Interviewer: The target is deoxycytidylate deaminase: MNRPDIDTYYSLMSLLAATRGTCPRRQVGCVLVDRNNRVLSIGYNGTPPGMPHCTDEPCAGAECPSGEGLDKCEATHAEQSALIACRDIHSIHTAYVTTSPCIHCIKLLLQTACKRIVFNQDYPHADVSRKLWEKAGRSWHHFEMDI

The starting minibinder is: SGDENQEIFMELMEEALARAKNKKQRRKLLKKFARIFRKMAKNVDDETRKKIEEFLEEAEKKVAKADDDDDIDEIMELFEKAAKLVPKEIFGDS

Modelled complex:
Amino acid sequence: MNRPDIDTYYSLMSLLAATRGTCPRRQVGCVLVDRNNRVLSIGYNGTPPGMPHCTDEPCAGAECPSGEGLDKCEATHAEQSALIACRDIHSIHTAYVTTSPCIHCIKLLLQTACKRIVFNQDYPHADVSRKLWEKAGRSWHHFEMDI
Amino acid sequence: SGDENQEIFMELMEEALARAKNKKQRRKLLKKFARIFRKMAKNVDDETRKKIEEFLEEAEKKVAKADDDDDIDEIMELFEKAAKLVPKEIFGDS
């Protein structure tokens, strides 16, 4: 039982969660685990309950280039959905995210006990997120999985 | 625990399949599920990996011919068997 095997397992769980994403530009999944690697919550990106999916009525962010127009997207980010569903944000140890988190999600995660972010695909402009996260002394891990 | 994670995988897969618009998208999802479990099995012991691969090979054969909900249920039972074995080998207990 080693760290790369655990990271592979939960990264693949977050990828499975991403298959439920409703944004036409990309599908993102997030899994939050505690220090004992128990799942605390799972999230995927999607419009708020009671609103049309972006696949049915595209939001303004759907027309922007990748990595741009995040403030125009009506969809809740996977990390945000996971945090809202989390029963104990003070028990979070690791966040597994299919793409590197944006600065807004980093600010939220910094308010939790989360010590480690593991992501598979790097998101444009992630350097701002990484710098803020590492300034807090927390771990930033780009985990590329074998195919 | 590993038992809780197996239930999580099954719920995620069922929810994704419920969103599939047609048989083609459903087959794509089922193939993706098989790939995910095969990647999870890469670092387990050879005996367990072989069992998982047998379930996945049978599931993939059924995906190629899947037509109705009974076919999908059989495939999902095979994925459930595979999911049950993976957490035991990675975490050492449930």

Where do they meet?

Designer: Binder helices 1, 2 and 4 gather around a target helix bearing Tyr9, Tyr10, Leu12, Met13 and Leu16, a largely hydrophobic surface ending at Arg20. All structures and outcomes here are computed, and none is measured.

Interviewer: Is complex formation favoured by Met13→Ile, Arg19→Leu and Phe91→Val in the binder?

Designer: It's predicted to be disfavoured. Ile13 still meets target Leu16, and Leu19 removes a positive charge near target Arg20. But Phe91 lay against target Ile6, Tyr9 and Tyr10, whereas valine only grazes Ile6 and Asn37. Losing that aromatic packing may be the cost.

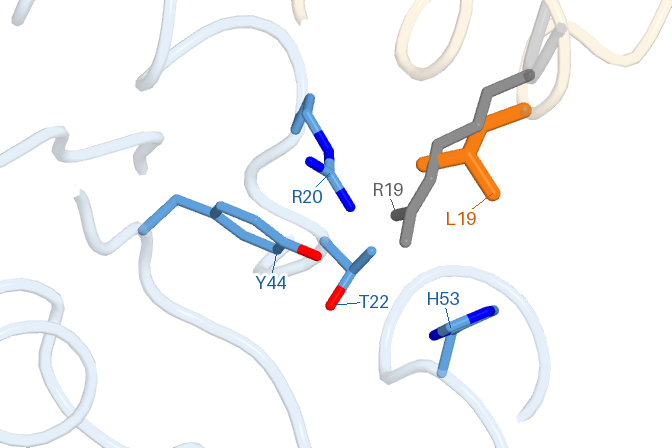
Arg19→Leu near target Arg20 and His53, with the old side chain gray, the new one orange and target residues blue. Dashes in these pictures mark polar contacts in a single prediction; the text goes by what most predictions agree on, which may be fewer bonds.

Interviewer: Up, down or flat after Ile8→Glu, Glu15→Ala and Pro87→Leu?

Designer: Sharply down, by prediction. Glu8 gives up isoleucine's hydrophobic contacts with target Met13 and Val39, and Ala15 cannot form the salt bridge to target Arg20. Leu87 touches target Tyr9, as proline did. Either loss could matter.

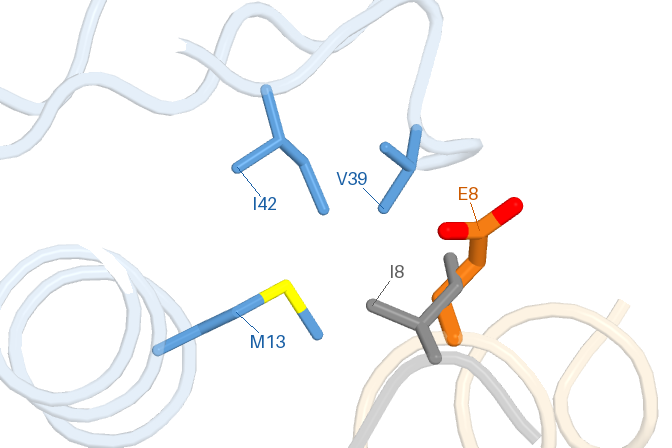
Ile8→Glu beside target Met13, Val39 and Ile42.

Interviewer: Do Ser1→Glu, Ala16→Tyr and Pro87→Phe improve binding, or are they a liability?

Designer: A large predicted liability. Glu1 makes no lasting contact. Tyr16 and Phe87 keep their predecessors' target partners, Thr19 and Tyr9, while binder Asn5 rearranges its hydrogen bonds and binder Leu12 leaves target Ala17. The added bulk may disturb the fit.

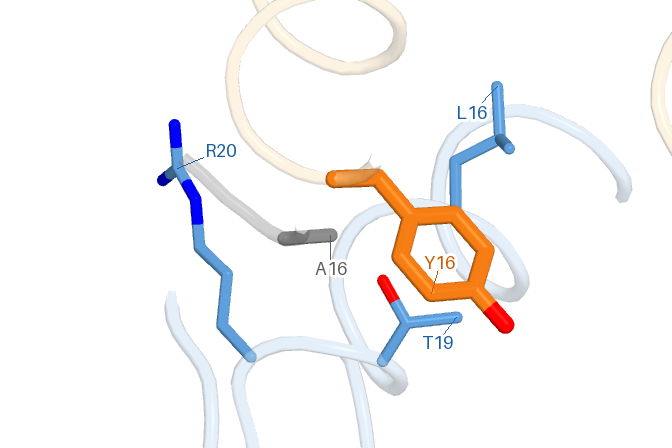
Ala16→Tyr beside target Leu16, Thr19 and Arg20.

Interviewer: Are Asn5→Leu, Arg19→Gln and Lys39→Glu worth it?

Designer: Probably, yes: a gain in binding is predicted. Leu5 packs against target Tyr9 and Tyr10, where asparagine made hydrogen bonds. Gln19 replaces a likely repulsion with hydrogen bonds to the side chain and backbone of target Arg20. Glu39 keeps lysine's contacts with target Leu12 and Ile147. The credit can't be divided, and all three enter the template, our best design so far.

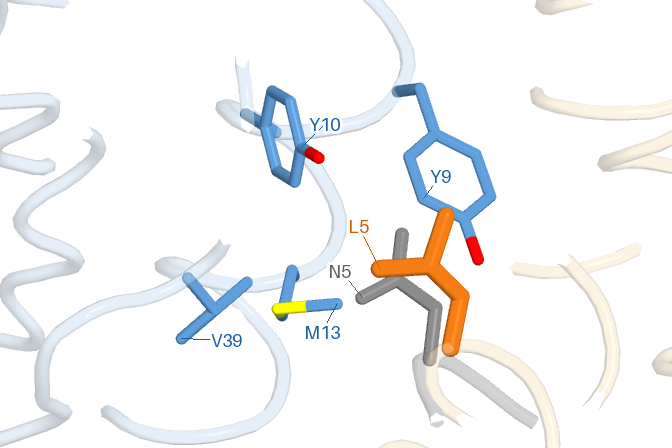
Asn5→Leu beside target Tyr9, Tyr10 and Met13.

Interviewer: Do Phe9→Trp and Glu39→Asn favour the complex or disfavour it?

Designer: They're predicted to favour it. Trp9 keeps phenylalanine's contacts with target Tyr9, Met13 and Leu16, reaches Leu12, and adds a hydrogen bond to Tyr9. A larger ring with an NH donor plausibly suits this hydrophobic patch edged by a hydroxyl. Asn39, which changes alongside it, keeps the same partners. Both join the template.

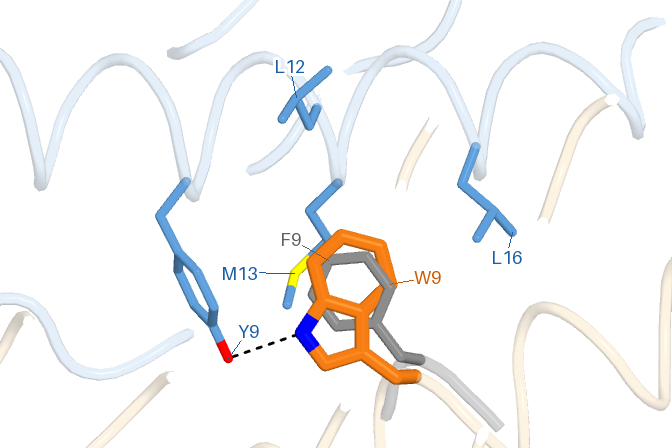
Phe9→Trp among target Tyr9, Leu12, Met13 and Leu16.

Interviewer: Which way does binding go with Pro87→Asn and Glu89→Ala?

Designer: It's predicted to stay flat. Asn87 hydrogen-bonds to target Tyr9, which proline only brushed, and position 89 has no stable contact either way. Binder Ile90 and Phe91 both leave target Ile6, perhaps offsetting the new bond. The template stays.

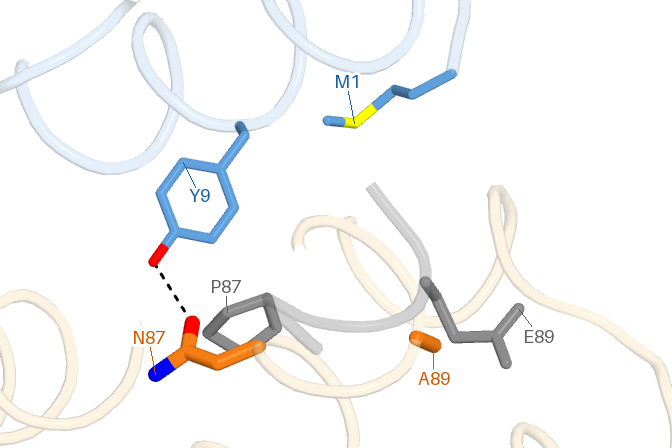
Pro87→Asn and Glu89→Ala, with target Met1 and Tyr9.

Interviewer: Are Leu5→Ser, Asn39→Met and Phe91→Trp an improvement or a liability?

Designer: A liability, in the model. Ser5 hydrogen-bonds to target Tyr9 but no longer reaches Tyr10. Trp91 keeps only Tyr9 of phenylalanine's partners, and Met39 adds none. Target Tyr10 thus loses packing from both sides, which may explain the drop.

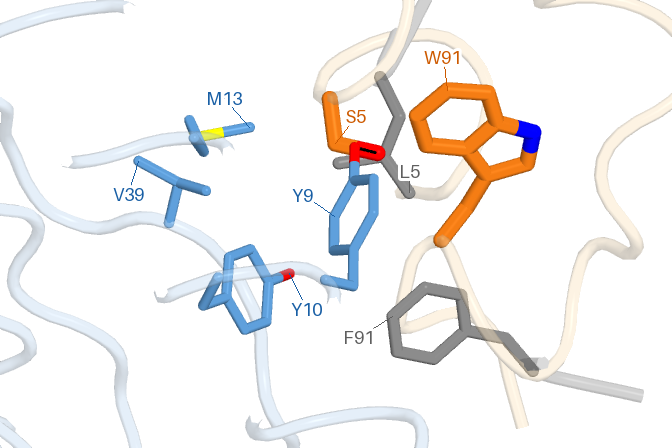
Phe91→Trp and Leu5→Ser near target Tyr9 and Tyr10, with the old binder laid onto the new pose.

Interviewer: Would Asn39→Ala, Pro87→Asn and Ile90→Phe be worthwhile?

Designer: Not for binding; little change is expected. Ala39 still touches target Leu12 and Ile147, and Asn87 again bonds to target Tyr9. Phe90 trades target Ile6 for Pro4, while binder Phe91 slips off target Tyr10. Gains and losses seem to balance.

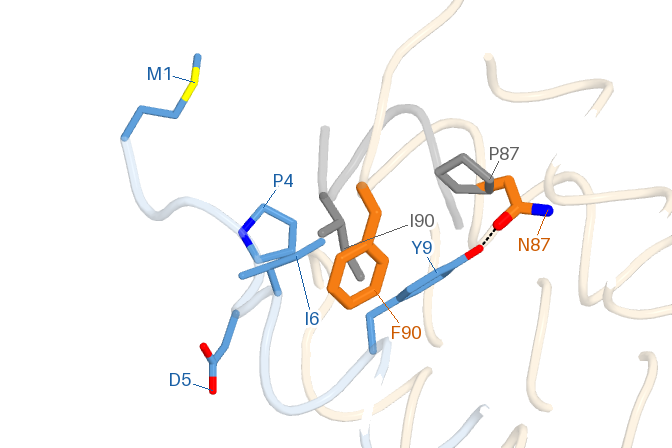
Ile90→Phe and Pro87→Asn near target Pro4, Asp5, Ile6 and Tyr9.

Interviewer: Is association favoured by Leu5→Gln, Asn39→Ala and Ile90→Phe?

Designer: It's predicted to be essentially unaffected. Gln5 exchanges some of leucine's packing for hydrogen bonds to target Tyr9 and Tyr10, and Ala39 keeps its partners. Phe90 adds target Pro4 to isoleucine's contacts, yet the broader contact brings no evident advantage.

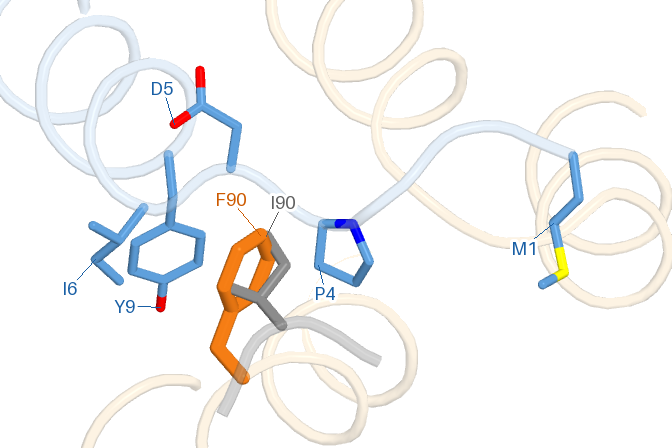
Ile90→Phe beside target Pro4, Asp5, Ile6 and Tyr9.

Interviewer: Does binding rise, fall or hold after Met13→Gln, Ala16→Tyr and Leu29→Ile?

Designer: It's predicted to fall steeply, with no reliable placement of the binder. In the template, Met13 meets target Leu16, Leu29 meets target Thr19, and Ala16 sits just beside target Thr19 and Arg20. Tyrosine may not fit that gap, though there are no new contacts to judge from.

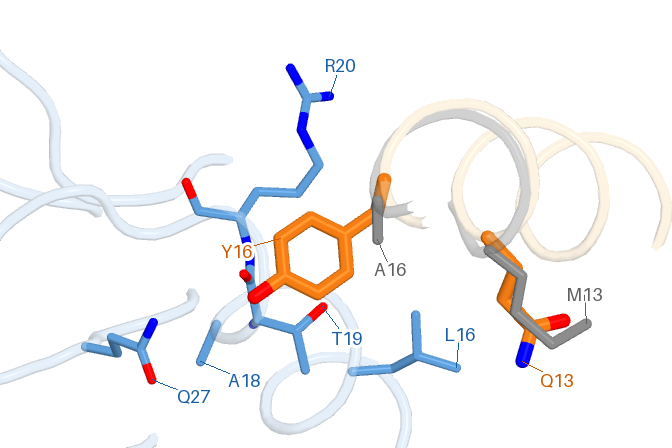
Ala16→Tyr and Met13→Gln near target Leu16, Thr19 and Arg20, with the variant laid onto the template's pose.

Interviewer: Do Glu15→Tyr, Arg35→Val and Asn39→Phe help or hurt?

Designer: They're predicted to hurt badly, and the binding geometry becomes uncertain. Tyrosine can't supply Glu15's salt bridge to target Arg20. Valine may be too short to reach target Ile147 as Arg35 does, and Phe39 might crowd target Leu12. Those are inferences from the template alone.

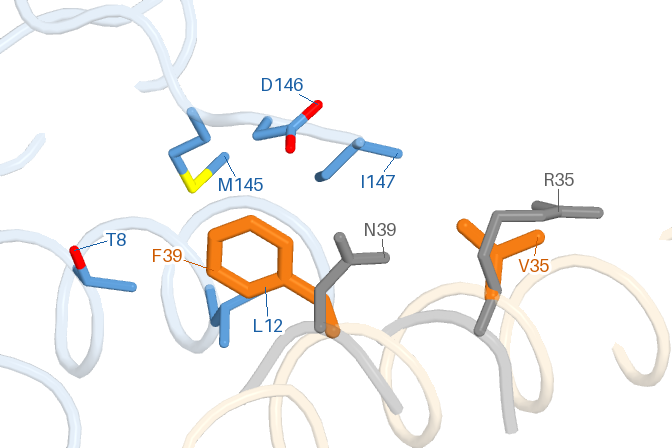
Asn39→Phe and Arg35→Val near target Thr8, Leu12 and Ile147.

Interviewer: Is it worth making just Leu5→Gln and Ile90→Phe?

Designer: Not for binding, which is expected to stay about the same. Gln5 bonds to both target tyrosines, and Phe90 swaps target Ile6 for Pro4. The earlier candidate that also had Ala39 fares similarly, suggesting alanine and asparagine are interchangeable there.

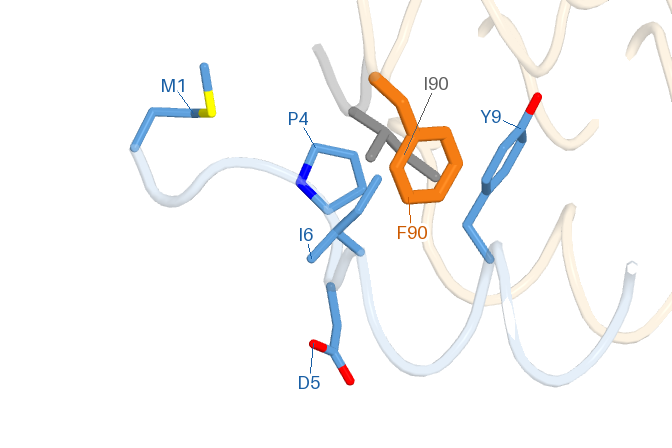
Ile90→Phe with target Pro4, Asp5, Ile6 and Tyr9.

Interviewer: Is the complex favoured or disfavoured by Ala16→Tyr and Phe91→Ala?

Designer: Strongly disfavoured, by prediction, and no dependable pose emerges. Alanine removes the ring that covers target Ile6, Tyr9 and Tyr10, while tyrosine again adds bulk beside target Thr19. Both positions have featured in earlier setbacks, so neither can take sole blame.

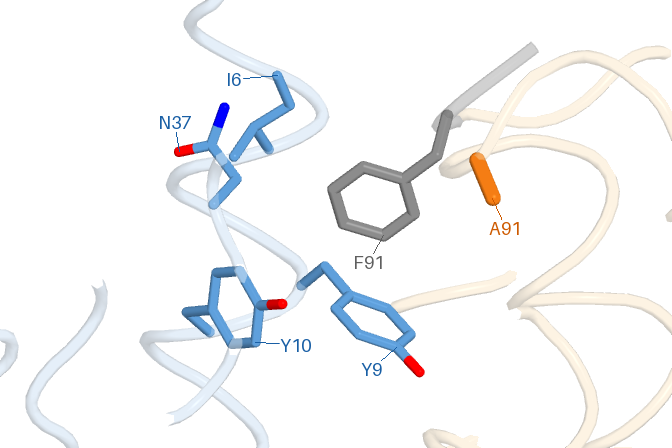
Phe91→Ala near target Ile6, Tyr9 and Tyr10, with the variant laid onto the template's pose.

Interviewer: Up, down or flat with Leu5→Gln, Arg35→Lys and Asn39→Ala?

Designer: Flat, in the prediction. Gln5 makes its tyrosine hydrogen bonds again. Lys35 only skims target Ile147, and Ala39 leaves it while keeping target Leu12. So a firm hold on the target's last residue appears dispensable.

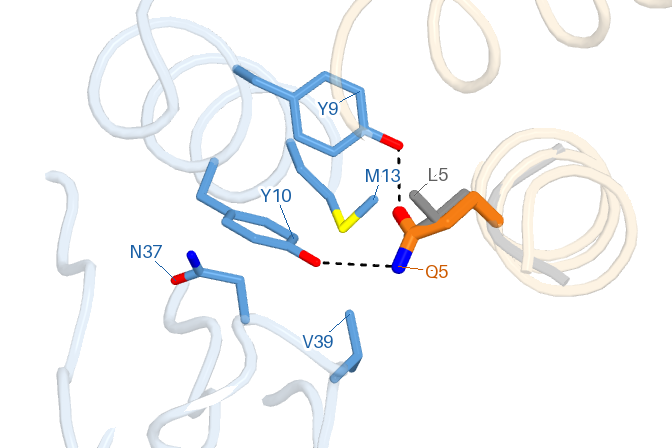
Leu5→Gln beside target Tyr9 and Tyr10.

Interviewer: Do Phe33→Ala and Asn43→Asp improve binding or count against it?

Designer: They count heavily against predicted binding. Phe33 rests on target Leu16, and alanine loses that contact, possibly loosening the binder's own core too. Asp43 shifts from the fringe of target Asp5 and Thr8 to Asn2 and Pro4; repulsion from Asp5 could contribute.

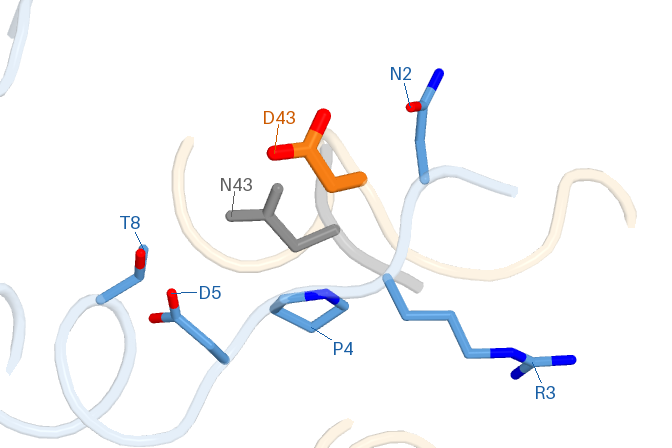
Asn43→Asp near target Asn2, Pro4, Asp5 and Thr8.

Interviewer: And Leu5→Ile with Asn39→Leu: worth it?

Designer: Probably not; binding is predicted to fall a long way. Ile5 keeps both target tyrosines and adds target Val39. Leu39 retains target Leu12, but it and binder Arg35 lose target Ile147. Since loosening that contact was tolerated before, the contacts don't explain so large a drop.

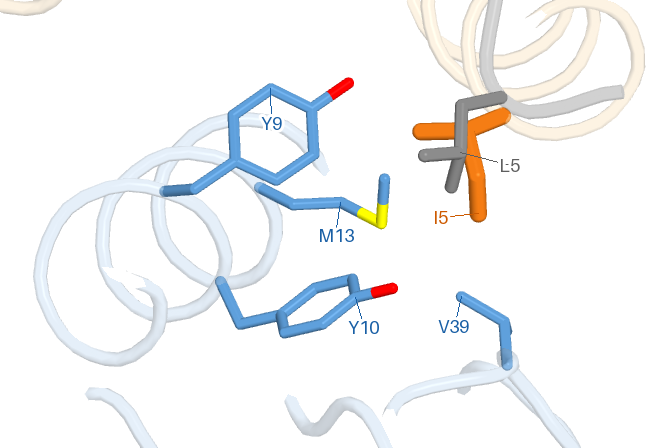
Leu5→Ile beside target Tyr9, Tyr10 and Val39.

Interviewer: Which design comes out best?

Designer: The template carrying Asn5→Leu, Phe9→Trp, Arg19→Gln and, by way of glutamate, Lys39→Asn. It is predicted to bind far better than the start, with a confidently modelled interface: SGDELQEIWMELMEEALAQAKNKKQRRKLLKKFARIFRNMAKNVDDETRKKIEEFLEEAEKKVAKADDDDDIDEIMELFEKAAKLVPKEIFGDS

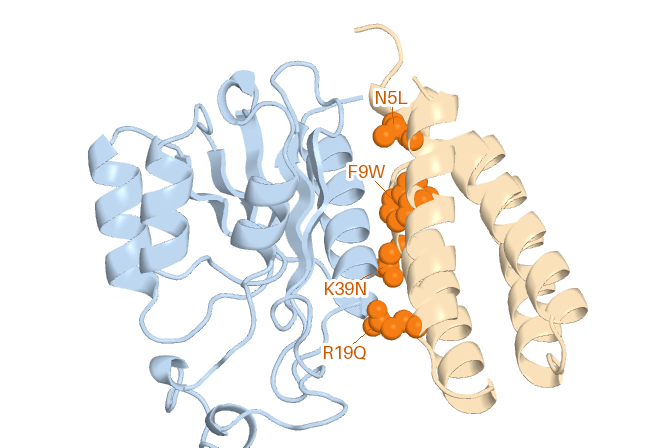
The final complex, with the target pale blue, the binder pale orange and side chains that differ from the start as orange spheres.

Interviewer: What does this target want from a binder?

Designer: The predictions favour broad hydrophobic cover of its helix from Ile6 to Leu16. On the binder, that means tryptophan at 9 and phenylalanine at 33 and 91, supported by Ile8, Leu12, Met13, Ile36 and Met40. Position 5 takes leucine or glutamine against the target's tyrosines, and 90 takes isoleucine or phenylalanine. At target Arg20, they favour the binder's Glu15 for a salt bridge and Gln19 for hydrogen bonds.

Keep binder position 16 small, and prefer asparagine or alanine at 39. Avoid tyrosine at 16, large hydrophobic side chains at 39 or 87, serine or isoleucine at 5, and giving up Ile8, Glu15, Phe33 or Phe91. Each appears only in candidates with weaker predicted binding, though always alongside other mutations, so the individual blame remains an inference.